Engineer: A tryptophan on a helix of the toxin YoeB sits in the site this nanobody faces. Here are the sequences.

Target, YoeB: MHLIFSENAWDDYLYWQKTDKKILTRINNIIKDIQRSPFEGIGKPEPLKHNLSGYWSRRIDDEHRIIYKVQEDGILIAQLRYHY

Starting nanobody: EVQLVESGGGLVQPGGSLTLSCAASGFTLSDNAMAWYRQAPGKKRELVAGITPLGYLGYMDSVKGRFTISRDNAKNSVYLQMNSLRAEDTAVYYCATVYDPDGSGRYNGGDDLLWGQGTLVTVSS

Folding the sequences together gives this model.
């Protein structure tokens, strides 16, 4: 199953790579867990509603979330910074 | 000297293939997320493909299935295999990575990346 980073998610990944490797390590662990079990696991998986219906979130910490969507061709990582 | 050097660009017919290379010197590539970006005339620079140290991949939708990013850590290099090329793929292609020699820990987007000089890909009949 391919991971598909949006341009925003890629930029968020570079942000963490430069600014906080502890958070990047947690992000990498959560992404592995999303690949293993998209709807259950680390970081309190929650489905999002309204204009983000079909997307899910995982908590990186109090301020930041991973926003993602499971698609036919893989998992879209839409955002790795801030929360919605 | 720390640098990224792209190569492999050129003129190719629609439906053709090219392999771009990005060689890093002065730092170890394997610890860094690396990406290819492109900029066509009159357009903003856009992400084409990326690869993380753990091997996670990202592709823009228009190139998915046609382009493949890979890395060879022994050669300290990243590659972009481009197949089924189209006229809209015409652009200058750049590789880029995070490089923070001063340890600032600051990131404000593309100006804070290390960029190569670019290699021109022209897809034309």
């Amino acid at each position: 199953m391919h991971l598909i980073f949006s341009e925003n998610a890629w930029d968020d990944y570079l942000y963490w790579q430069k600014t906080d490797k502890k958070i990047l390590t947690r992000i990498n662990n959560i992404i592995k867990d999303i690949q293993r079990s998209p709807f259950e696991g680390i970081g309190k998986p929650e489905p999002l509603k309204h204009n983000l219906s079909g997307y899910w979130s995982r908590r990186i910490d109090d301020e930041h979330r991973i926003i993602y969507k499971v698609q036919e061709d893989g998992i879209l990582i839409a955002q790795l910074r801030y929360h919605y | 000297e720390v640098q990224l050097v792209e190569s492999g660009g050129g003129l190719v017919q629609p439906g053709g293939s090219l392999t771009l290379s990005c060689a890093a010197s002065g730092f170890t590539l394997s610890d860094n997320a690396m990406a290819w970006y492109r900029q066509a005339p009159g357009k903003k620079r856009e992400l084409v493909a990326g690869i993380t140290p753990l091997g996670y991949l990202g592709y823009m939708d228009s190139v998915k299935g046609r382009f493949t990013i890979s890395r060879d850590n022994a050669k300290n290099s990243v590659y972009l295999q481009m197949n089924s090329l189209r006229a809209e793929d015409t652009a200058v292609y750049y590789c880029a990575t995070v490089y923070d020699p001063d340890g600032s820990g600051r990131y404000n987007g593309g100006d804070d990346l290390l960029w190569g000089q670019g290699t021109l890909v022209t897809v034309s009949s």

How do they meet?

Analyst: Binder A33, A35, Y37, L47 and T52 surround that tryptophan, target W10. CDR2 extends toward target L3, N28 and I31, while CDR3 covers L14 and K18. Numbering is sequential along each chain, not an antibody scheme. Every structure here is computed, and every gain, loss or neutral effect is an estimate rather than a measurement.

Engineer: What does Y56W do in the binder's CDR2?

Analyst: It ranks higher and becomes the parent sequence. Tyrosine lies against target L3 and I31 and hydrogen-bonds to the N28 backbone. Tryptophan keeps L3 and I31, rests against N28 and K32, and hydrogen-bonds to Q35 instead. The larger ring probably covers this partly nonpolar patch better while still offering a hydrogen-bond donor.

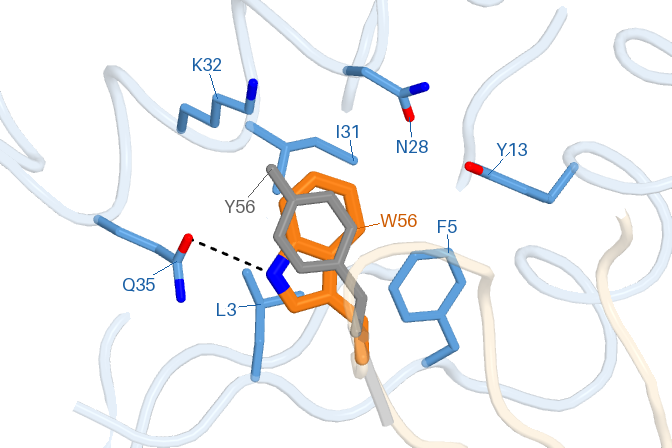
Y56W near target L3, N28, I31, K32 and Q35, with the old side chain gray, the new one orange and target residues blue. Here and below, any dashes link polar atoms that lie close in one sampled model; the description keeps to bonds found in a majority of the models.

Engineer: And T52V, in the same loop?

Analyst: Predicted binding is reduced. Valine meets target W10 and Y13 just as threonine does, so the local contacts don't explain it. Elsewhere, binder W56 reaches target Y13, and binder K64 and D61 approach target D73. Repulsion between those aspartates could contribute, as could losing threonine's hydroxyl.

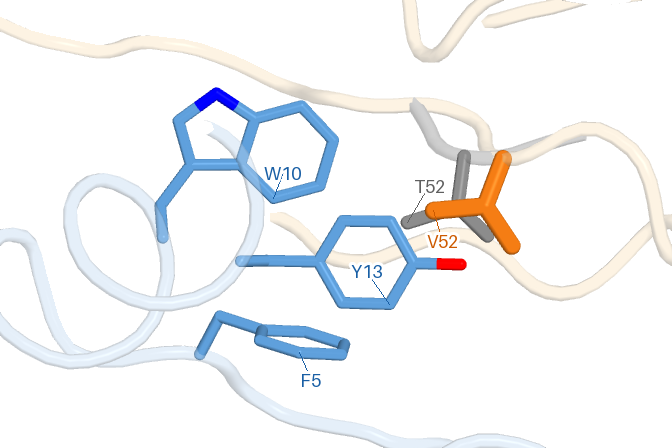
T52V beside target F5, W10 and Y13.

Engineer: What about T52W?

Analyst: That variant ranks far lower. Tryptophan retains target W10 and Y13 and adds F5, while binder P53 gains contact with Y13. Added contact need not mean a better fit: such a large ring may crowd the target's aromatic side chains.

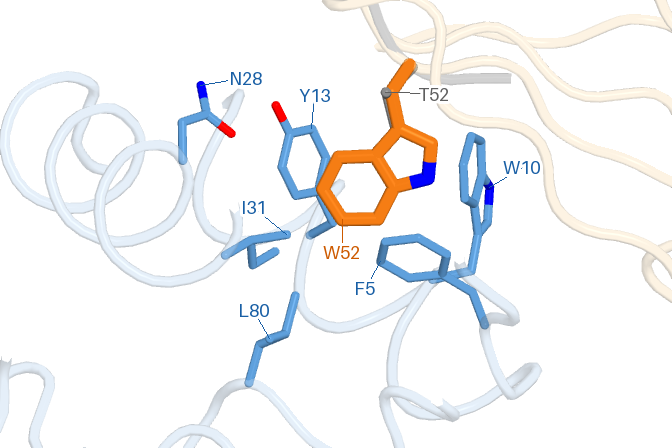
T52W among target F5, W10, Y13, N28, I31 and L80.

Engineer: How does A35W fare in CDR1?

Analyst: It is expected to hurt greatly. Alanine sits directly against target W10, whereas the variant cannot be placed reliably, leaving its contacts unknown. A likely reason is that a space suited to a methyl group cannot hold an indole ring.

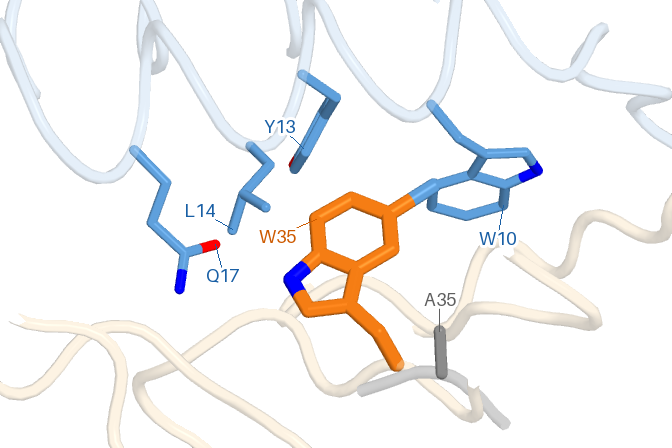
A35W with target W10, Y13, L14 and Q17.

Engineer: What happens with T52S?

Analyst: Predicted binding is sharply reduced, so T52 stays. Serine keeps target Y13 but loses W10. Binder N32 also loses its hydrogen bond to target Q17, and binder D112 trades its backbone hydrogen bond to target K18 for a salt bridge. Serine lacks threonine's methyl, valine lacks its hydroxyl, and tryptophan is much larger, suggesting that this position prefers both groups in a compact shape.

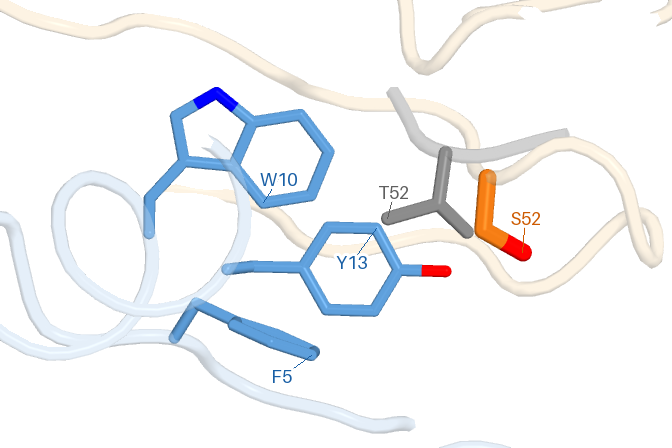
T52S next to target F5, W10 and Y13.

Engineer: In CDR3, what is the effect of Y107V?

Analyst: It ranks lower. Tyrosine spans target D11, L14, Y15 and K18 and hydrogen-bonds to D11, but valine reaches only K18. That lysine also loses its contact with binder D100 and its hydrogen bonds to the R106 and D112 backbones, though D112 now leans against it. Valine seems too short to bridge these turns of the helix.

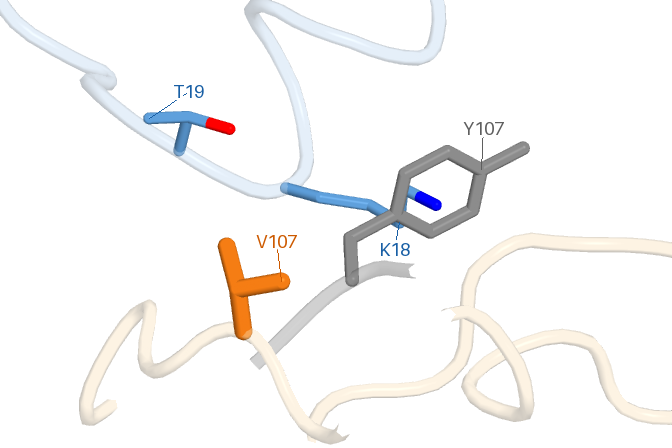
Y107V near target K18 and T19, with the old binder laid onto the new pose.

Engineer: And V98P, also in CDR3?

Analyst: Predicted binding is greatly improved, and P98 joins W56 in the parent sequence. Valine touches target L14, Q17 and K18. Proline keeps L14 and Q17 but leaves K18, which now forms a salt bridge with binder D100. Because proline restricts the backbone, it may hold the loop in a shape that favors this charge pair.

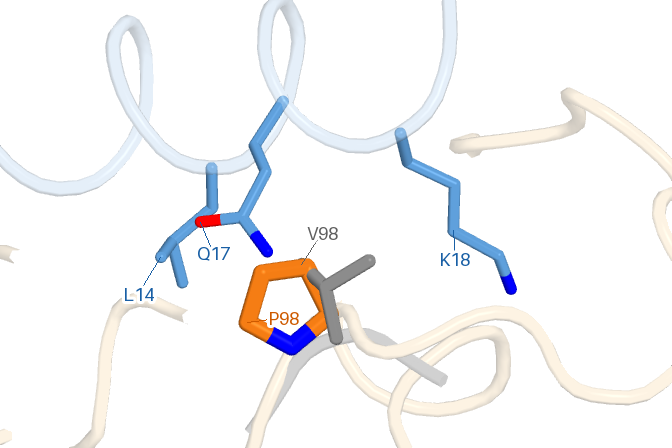
V98P beside target L14, Q17 and K18.

Engineer: What does P53A do in CDR2?

Analyst: This substitution ranks far lower. Proline rests against target Y13, while alanine makes no lasting contact with the target. The salt bridge from binder D100 to target K18 disappears too. Proline plausibly both supplies a surface for the aromatic ring and shapes the loop, with consequences for how the whole binder sits.

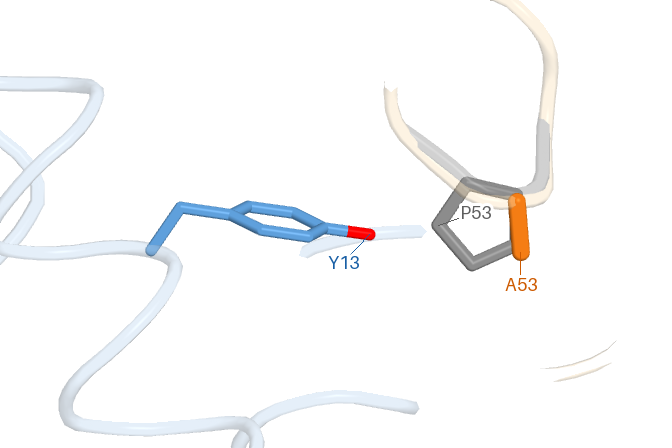
P53A next to target Y13.

Engineer: How does Y107V compare now that the parent sequence carries P98?

Analyst: Here it is expected to hurt severely. Tyrosine's hold on target D11, L14, Y15 and K18 goes, and valine has no persistent contact at all. Target K18 also loses its packing and salt bridge with binder D100 and its hydrogen bond to the R106 backbone. The penalty is larger than before, perhaps because this CDR3 arrangement depends more on tyrosine as an anchor.

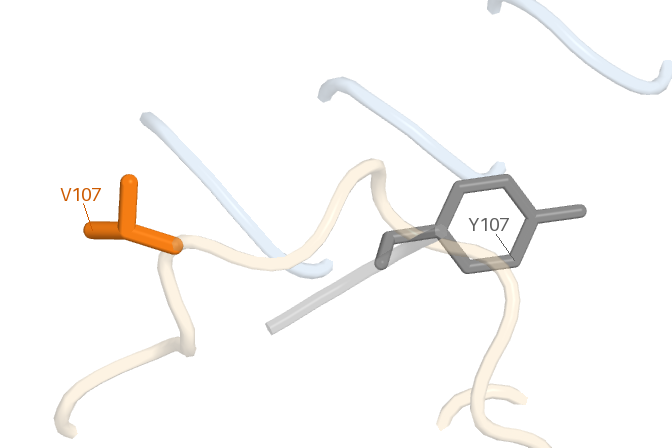
Y107V with the old binder laid onto the new pose and no target residue close enough to be drawn.

Engineer: What about W56F?

Analyst: The variant ranks lower. Phenylalanine preserves contact with target L3, N28, I31 and K32, but gives up F5 and the hydrogen bond to Q35. Elsewhere, binder K64 forms a salt bridge with target D73, and binder P98 touches target K18. Those gains apparently don't compensate for a smaller ring with no donor.

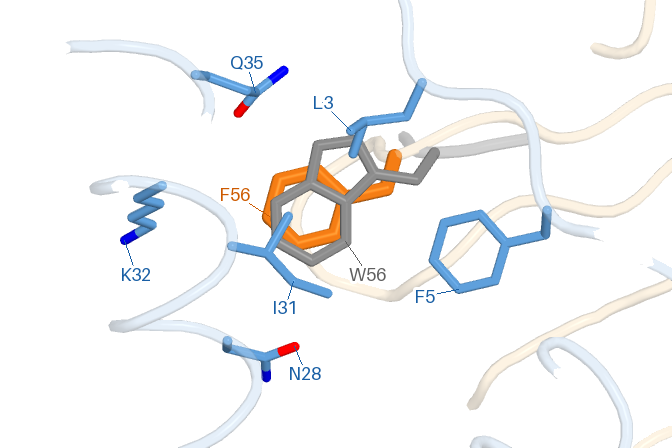
W56F among target L3, F5, N28, I31, K32 and Q35.

Engineer: And W56Y?

Analyst: Predicted binding is reduced, so W56 remains. Tyrosine covers target L3, F5 and I31, but loses N28, K32 and the Q35 hydrogen bond. This agrees with the earlier comparison of these residues. Simply having a donor seems insufficient, and tryptophan's breadth and geometry probably matter.

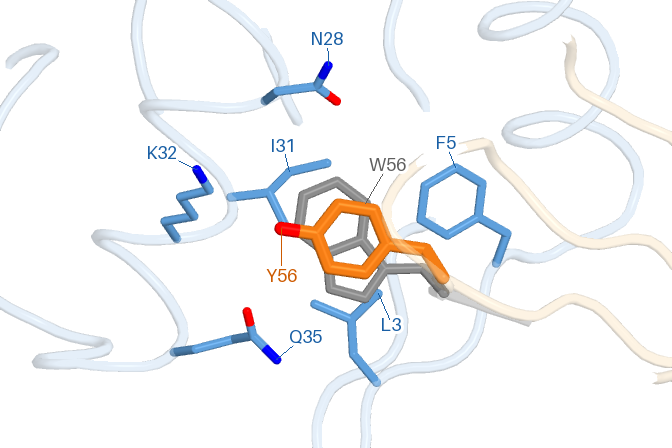
W56Y among target L3, F5, N28, I31, K32 and Q35.

Engineer: Next door, how does L57D fare?

Analyst: It ranks far below the parent sequence. Leucine's backbone hydrogen-bonds to the backbone of target F5, on a strand. Aspartate loses that bond and only grazes target H2 and L3. A side chain can influence a backbone contact: here, a charge that prefers water may keep the loop from settling against the strand.

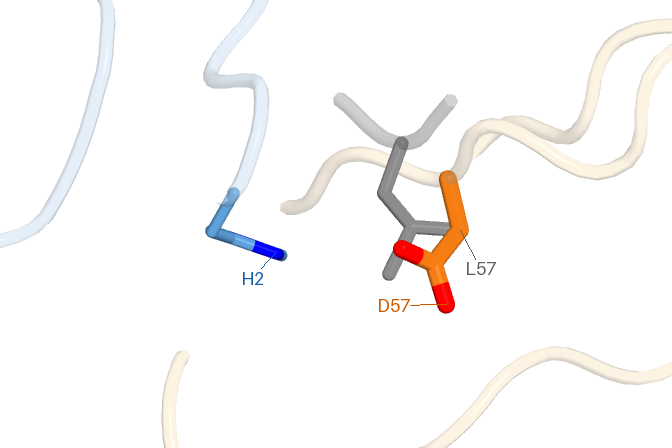
L57D near target H2.

Engineer: What does G50I do in CDR2?

Analyst: It is expected to hurt. Glycine hardly reaches target W10, while isoleucine presses against both F5 and W10. However, the binder loses the W56 hydrogen bond to target Q35, the L57 backbone bond to F5 and the D100 salt bridge to K18. The added bulk may wedge the partners out of alignment.

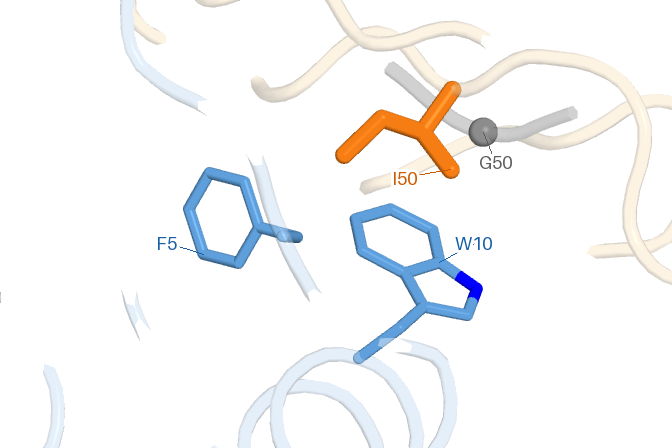
G50I beside target F5 and W10.

Engineer: And G58A, further along that loop?

Analyst: Predicted binding is improved, and the parent sequence takes on A58. Glycine only brushes target I4 and F5, whereas alanine nestles against F5 and W10. Its methyl probably fills a small nonpolar gap without displacing its neighbors.

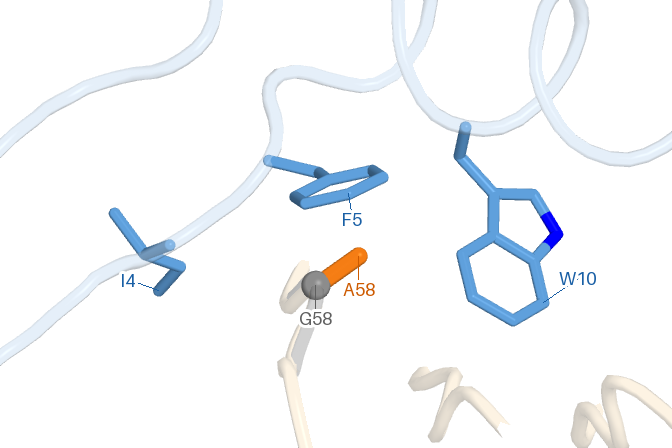
G58A with target I4, F5 and W10.

Engineer: What is the effect of G50R?

Analyst: It ranks far lower. Glycine's faint contact with target W10 gives way to a complex too uncertain to interpret. Since isoleucine also ranks lower, limited room is a reasonable inference, and burying arginine's charge could add to the cost.

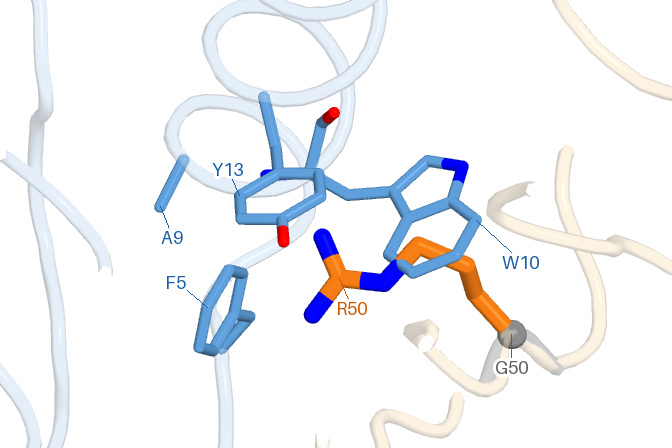
G50R near target F5, A9, W10 and Y13, with the variant laid onto the earlier design's pose.

Engineer: How about A58I?

Analyst: Predicted binding is strongly reduced. Isoleucine keeps target F5 and W10 and adds E7, but binder Y37 loses its hydrogen bond to W10, and binder L47 loses E7. Target K18 gains a salt bridge with binder D112 while losing its bond to the R106 backbone. The gap appears to fit a methyl, with a branched side chain disturbing the nearby framework contacts.

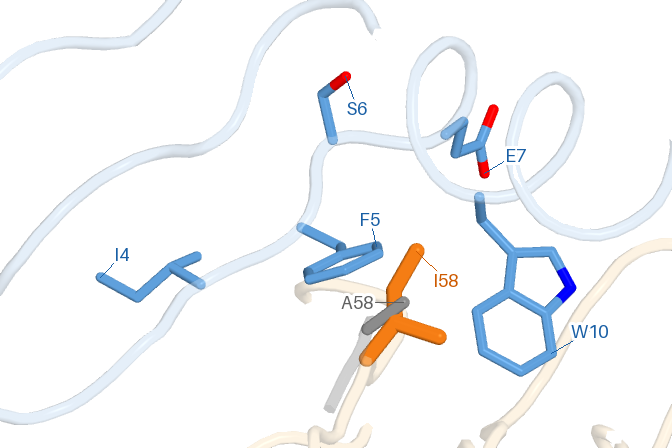
A58I among target I4, F5, S6, E7 and W10.

Engineer: Which design ranks highest overall?

Analyst: Y56W+V98P+G58A, which ranks far higher than the start and has a confidently predicted interface.

Its sequence is: EVQLVESGGGLVQPGGSLTLSCAASGFTLSDNAMAWYRQAPGKKRELVAGITPLGWLAYMDSVKGRFTISRDNAKNSVYLQMNSLRAEDTAVYYCATPYDPDGSGRYNGGDDLLWGQGTLVTVSS

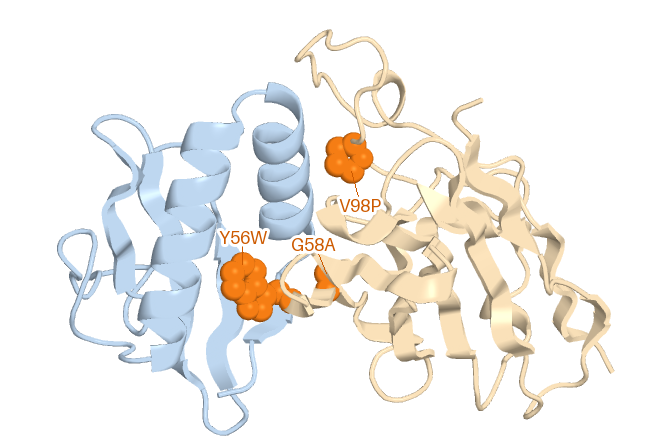
The whole final complex, with the target pale blue, the binder pale orange and the side chains of Y56W+V98P+G58A as orange spheres.

Engineer: What does this target want from a binder?

Analyst: The predictions favor a close fit of compact binder residues around target F5, W10 and Y13: alanine at 35 and 58, glycine at 50, threonine at 52 and proline at 53. Binder Y37 supplies a hydrogen bond to W10, though no variant tests it directly. Leucine at 57 is preferred to aspartate where the backbone pairs with the target strand.

Large aromatics are favored on either side, with binder W56 covering the target's L3 and I31 patch and bonding to Q35, and binder Y107 spanning the helix from D11 to K18. Proline is favored at binder 98, accompanied by a salt bridge from D100 to target K18.

The predictions argue against bulk at binder 35, 50, 52 or 58, trimming 52 or 53, shrinking the aromatics at 56 or 107, and gaining a local contact at the expense of hydrogen bonds elsewhere in the interface.